Scientist: The target is a YmaF family protein from Heliobacterium mobile: MSMLHTHRFSFLTNRAKNHRHRMSGFTTYKADVPGHRHVFFGSTTLSLDHVHFFTNVTGPPVRVRGGEHFHRMRGRTSFILGHSHAYNGRSQLDRDLPTIR

The starting antibody Fv, numbered sequentially along each chain, is: VH: QVQLVQSGAEVKKPGASVKVSCKASGYISTFDFISWVRQAPGQGIEWMGWILLYSGQKNYAQKVQGRVTMTTDRSTSTAYMDLRSLRSDDTAVYYCARGRLVEDKGHGYFDAMDVWGQGTTVTVSS VL: DVVMTQSPLSLPVTLGQPASISCRSSQSLVNSNGNNLLNWFQQRPGQSPRRLIYKASNRDSGVPDRFSGSGSGTDFTLKISRVEAEDVGFYYCMQSLTMHFTFGGGTKVEIK

Colleague: All the structures and outcomes here are model predictions, not laboratory measurements.

Scientist: What does heavy-chain T30S/Q57L/G108A do?

Colleague: It is predicted to be neutral, so the parent sequence stays. In CDR-H1 and CDR-H2, S30 and L57 give up hydrogen bonds to the backbone of target Y29 and F26, respectively. L57 rests against target F41 instead, and A108 in CDR-H3 meets target V39 and N56. Gains and losses may cancel.

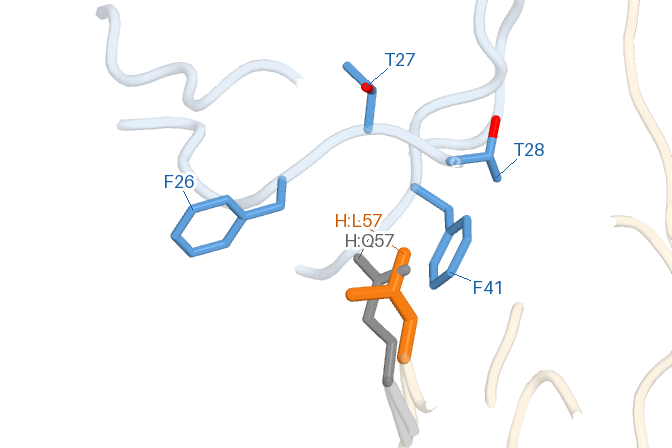
Heavy-chain Q57L near target F26, T27, T28 and F41, with the old side chain gray, the new one orange and the target blue. The close-ups each come from a single predicted structure, whose polar contacts are dashed; the text goes by what most predictions agree on, which may be fewer bonds.

Scientist: And heavy-chain G108L?

Colleague: That ranks worse. The glycine only grazes target T55, N56 and V57, and with leucine the model cannot place the antibody reliably. The side chain may be too bulky there.

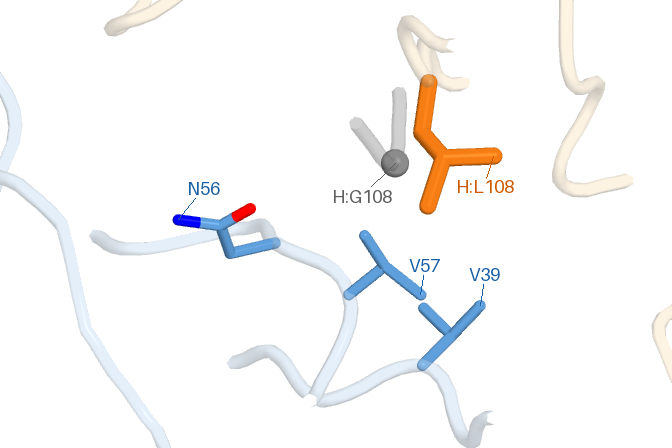
Heavy-chain G108L with target V39, N56 and V57.

Scientist: How about heavy-chain Q57V?

Colleague: The ranking hardly moves, and it is not kept. The antibody adopts a different pose, with the valine against target V57 and the hydrogen bond to target F26 gone. That bond appears dispensable.

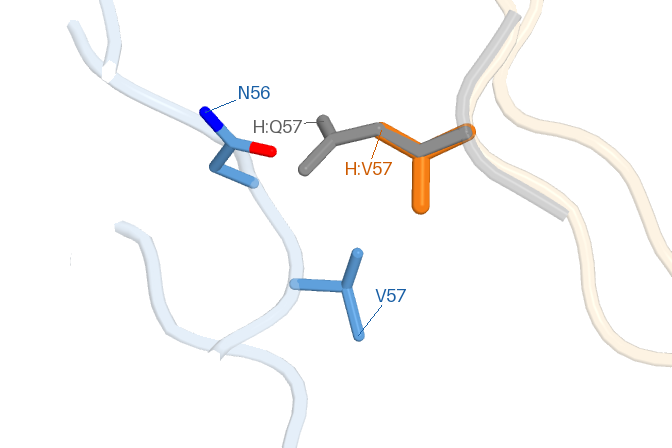
Heavy-chain Q57V with target N56 and V57, the old binder overlaid on the new pose.

Scientist: What about heavy-chain L52V/F110Y?

Colleague: The pair is predicted to be deleterious. Both original residues lie against target F41, and F110 also reaches target T55. Shortening one and adding a hydroxyl to the other may disturb this hydrophobic cluster, but no dependable pose emerges to show how.

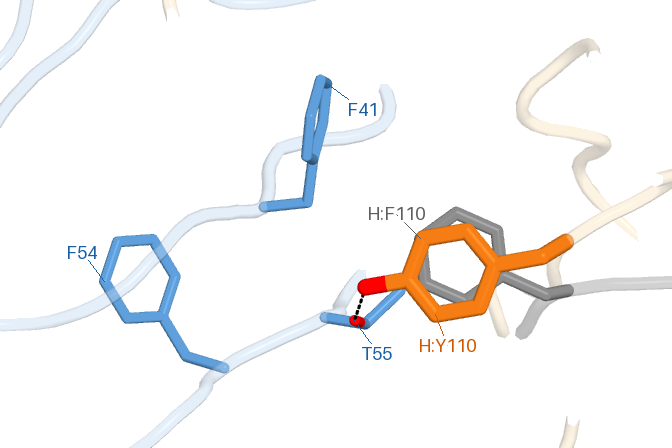
Heavy-chain F110Y with target F41, F54 and T55.

Scientist: And heavy-chain G108A alone?

Colleague: It ranks far better and becomes the parent sequence. Where glycine made only glancing contact, alanine nestles against target V39 and N56. A methyl group probably fills a space too small for leucine, and may steady the loop. The accompanying T30S/Q57L apparently masked this benefit earlier.

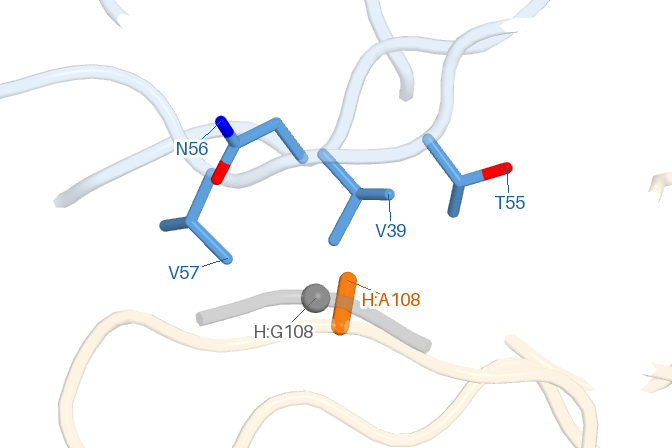
Heavy-chain G108A with target V39, T55, N56 and V57.

Scientist: What happens with heavy-chain Y54G/F110V?

Colleague: By the model, it is less likely to bind. Y54 in CDR-H2 contacts target L4, I100 and R101 and hydrogen-bonds to the R101 backbone, while glycine merely brushes target Y29. V110 trades target T55 for F41, and the pose shifts. Losing either aromatic ring could be responsible.

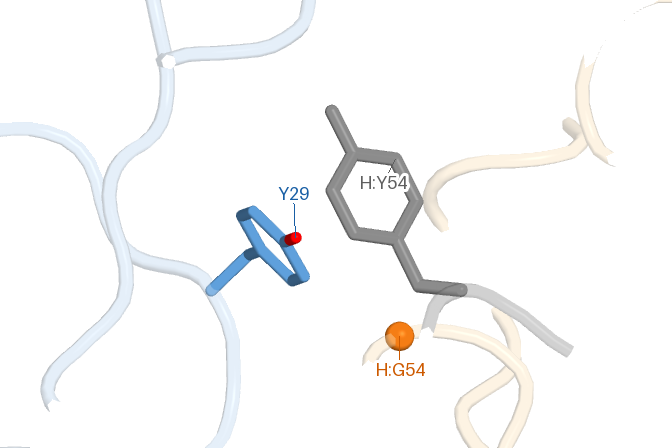
Heavy-chain Y54G with target Y29, the old binder overlaid on the new pose.

Scientist: And heavy-chain H107N with light-chain M99P?

Colleague: This is predicted to be beneficial, and both mutations carry forward. N107, like the histidine, makes only faint contact. In CDR-L3, P99 keeps target G42 and F53 but lets go of F41 and S43. Proline might stiffen the loop, but the contacts don't explain the gain.

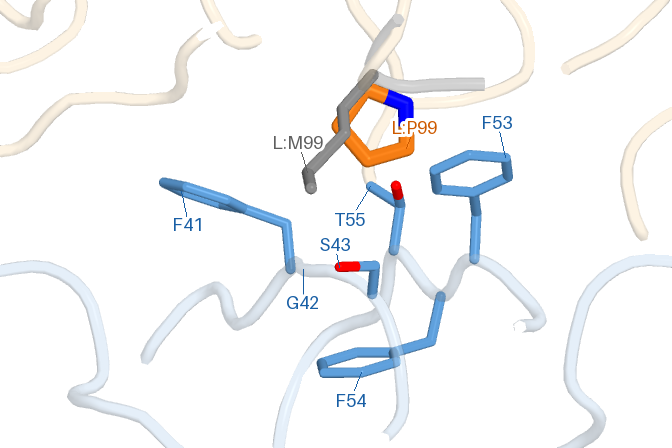
Light-chain M99P with target F41, G42, S43, F53, F54 and T55.

Scientist: How does heavy-chain L52I/S55E fare?

Colleague: It ranks worse, despite new contacts. I52 reaches target F41, where leucine only skimmed target T28. E55 keeps serine's contact with target Y29, adding T28 and a hydrogen bond to the Y29 backbone. Heavy-chain Q57 loses target Y29, but the cause of the decline is unclear.

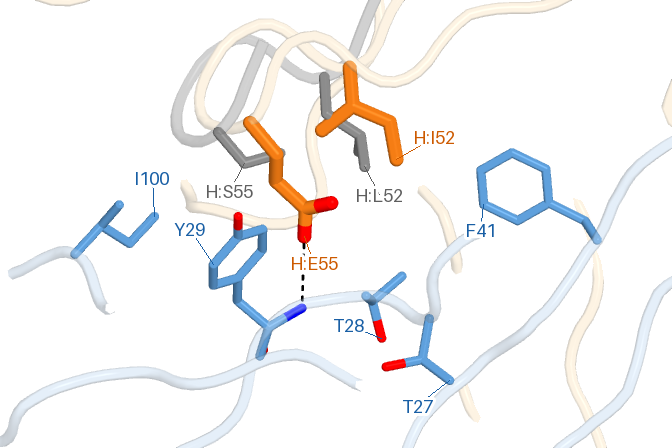
Heavy-chain S55E and L52I with target T27, T28, Y29, F41 and I100.

Scientist: What about heavy-chain T30D with light-chain S32G/T98S?

Colleague: The model finds it more likely to bind, making it the parent sequence. D30 forms a salt bridge with target K30, where threonine only grazed target L4. G32 in CDR-L1 gains a backbone hydrogen bond with target T77, and S98 stays against target F53. The pose shifts, drawing heavy-chain Y54 off target I100 and R101. Either new polar interaction could explain the improvement.

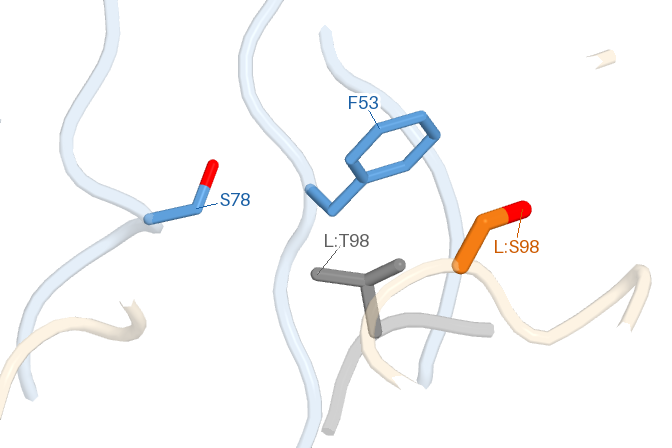
Light-chain T98S with target F53 and S78.

Scientist: And heavy-chain D30L/L101W?

Colleague: That ranks far worse. L30 still touches target K30 but cannot pair with its charge. In CDR-H3, W101 keeps target V39 and adds F41. The lost salt bridge is a plausible cause, though the bulky tryptophan may contribute.

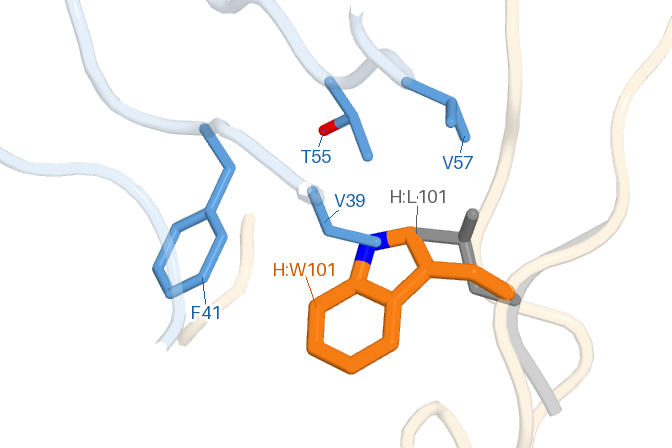
Heavy-chain L101W with target V39, F41, T55 and V57.

Scientist: What of heavy-chain L52F/Y54D/S55D?

Colleague: The prediction is neutral, so the parent sequence stands. F52 extends from target T28 to V39, D54 exchanges contact with target L4 for a salt bridge to target K30, and D55 hydrogen-bonds to the target Y29 backbone. The cost of stripping water from the carboxylates may offset these gains.

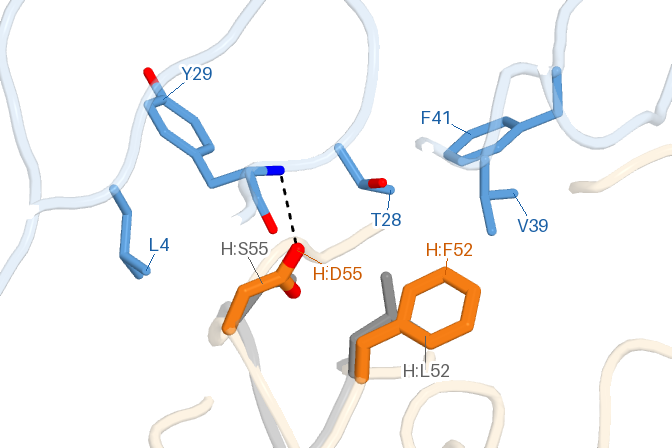
Heavy-chain S55D and L52F with target L4, T28, Y29, V39 and F41.

Scientist: And heavy-chain S55D with light-chain D60S?

Colleague: It ranks level with the parent sequence and is set aside. D55 again adds the hydrogen bond to target Y29, which seems to be worth little. Position 60 in CDR-L2 has no lasting target contact either way.

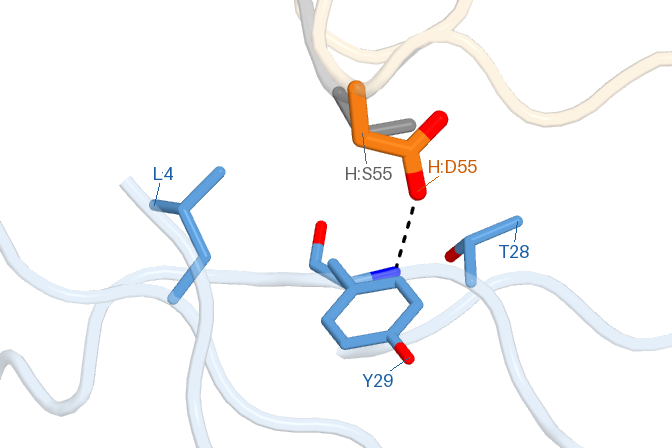
Heavy-chain S55D with target L4, T28 and Y29.

Scientist: How about heavy-chain W50L/Q57Y?

Colleague: Predicted binding is about unchanged, and neither is kept. Leucine loses the tryptophan's contact with target F41, while Y57 moves from target T28 to F41. One aromatic ring may be standing in for another.

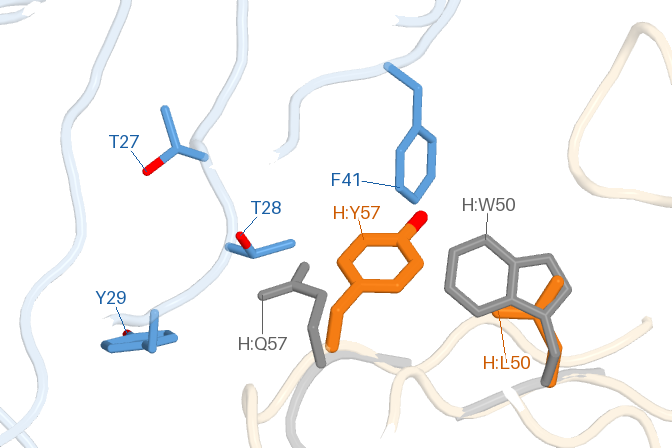
Heavy-chain Q57Y and W50L with target T27, T28, Y29 and F41.

Scientist: What does heavy-chain Y54Q/S55A/F110R do?

Colleague: It is predicted to be deleterious. Q54 loses target L4, while A55 stays against target Y29. R110 still meets target F41 and hydrogen-bonds to target T55, but the backbone bond between heavy-chain A108 and that threonine disappears. A charge may sit poorly in this hydrophobic patch, though the mutations aren't separated.

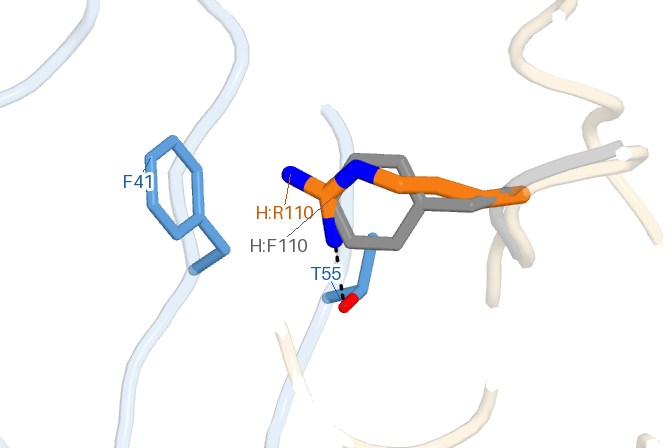
Heavy-chain F110R with target F41 and T55.

Scientist: And heavy-chain L52F/S55M?

Colleague: This ranks better and becomes the parent sequence. F52 adds target V39 to its T28 contact. Serine touched only target Y29, whereas M55 lies along target T28, K30 and V39 and shares a backbone hydrogen bond with Y29. Together they probably bury more nonpolar surface. F52 was also in a neutral variant, so it may depend on its neighbors.

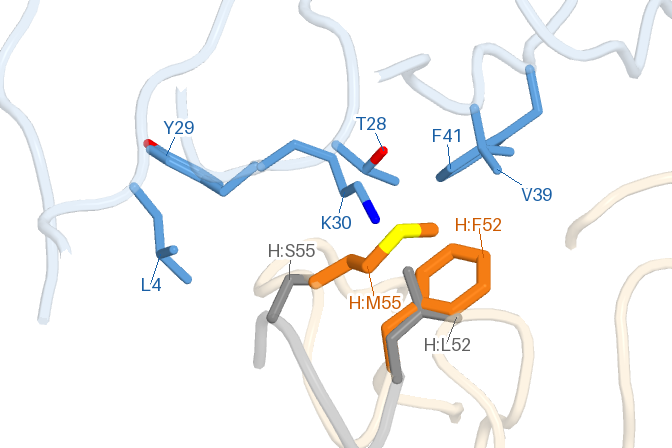
Heavy-chain S55M and L52F with target L4, T28, Y29, K30, V39 and F41.

Scientist: What about heavy-chain A108S with light-chain S28F?

Colleague: The model calls it neutral, so it is not adopted. S108 preserves the backbone bond with target T55 and adds a hydrogen bond to target N56. F28 in CDR-L1 rests on target F79, which serine only brushed. Serine seems small enough for position 108, but the extra contacts bring no evident gain.

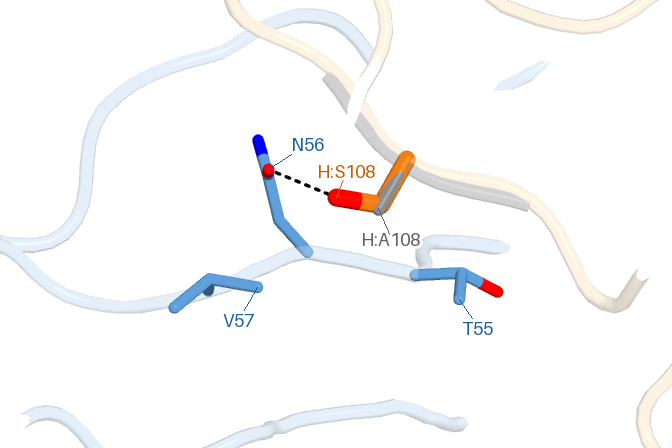
Heavy-chain A108S with target T55, N56 and V57.

Scientist: And heavy-chain L101I with light-chain S28W?

Colleague: It ranks about the same, leaving the parent sequence in place. I101 contacts target V39 as leucine does, and W28, like serine, scarcely reaches target F79. Heavy-chain M55 loses target K30 without apparent cost.

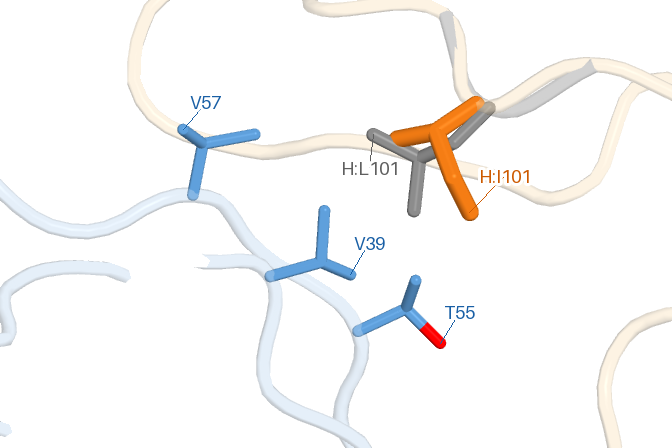
Heavy-chain L101I with target V39, T55 and V57.

Scientist: How does heavy-chain D30H/N59D fare?

Colleague: By the model, it is far less likely to bind. Histidine gives up the salt bridge and only grazes target K30, while position 59 in CDR-H2 has no stable contact before or after. Heavy-chain F31, F52 and M55 also lose contacts. As with D30L, the missing charge is the likely cause, though neither mutation appears alone.

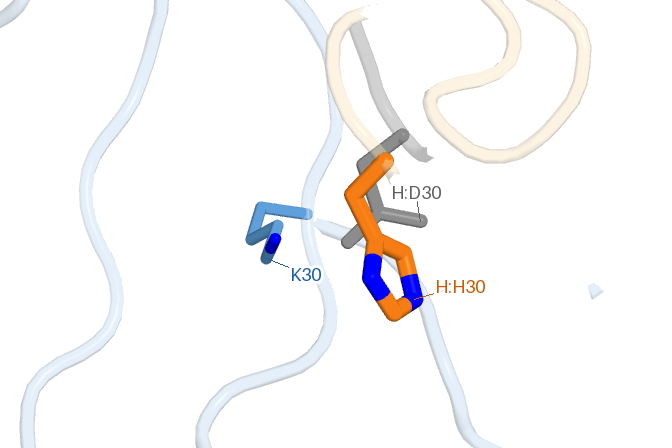
Heavy-chain D30H with target K30.

Scientist: Which design is best overall?

Colleague: The one carrying heavy-chain T30D/L52F/S55M/H107N/G108A and light-chain S32G/T98S/M99P. It ranks far better than the start, with a confidently predicted interface: VH: QVQLVQSGAEVKKPGASVKVSCKASGYISDFDFISWVRQAPGQGIEWMGWIFLYMGQKNYAQKVQGRVTMTTDRSTSTAYMDLRSLRSDDTAVYYCARGRLVEDKGNAYFDAMDVWGQGTTVTVSS VL: DVVMTQSPLSLPVTLGQPASISCRSSQSLVNGNGNNLLNWFQQRPGQSPRRLIYKASNRDSGVPDRFSGSGSGTDFTLKISRVEAEDVGFYYCMQSLSPHFTFGGGTKVEIK

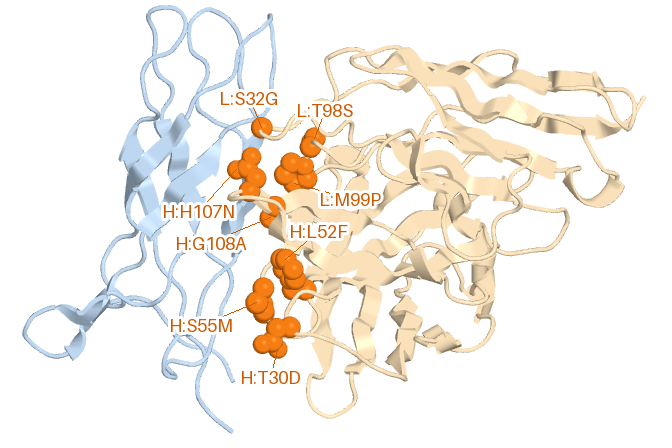
The final complex, with the target pale blue, the binder pale orange and side chains that differ from the start as orange spheres.

Scientist: So what does this target want from a binder?

Colleague: The predictions favor hydrophobic cover for target T28, V39 and F41, supplied by heavy-chain F31, W50, F52, M55, L101 and F110. At the edge, they favor an acidic heavy-chain residue 30 facing target K30, and heavy-chain E103 similarly pairs with target R37.

Beside the target strand bearing T55 and N56, they favor a small heavy-chain residue 108. Alanine there is the only gain traced to a single mutation, and serine appears tolerated. Light-chain L97 and S98 cover target F53 and P99 meets F41, while light-chain V30 and G32 form backbone hydrogen bonds with the target loop at F79 and T77.

The predictions argue against bulk at heavy-chain 108. They also disfavor removing the charge of heavy-chain D30 or replacing heavy-chain F110, although those changes always come with other mutations. Heavy-chain 57 seems forgiving, and added contacts alone do not reliably improve predicted binding.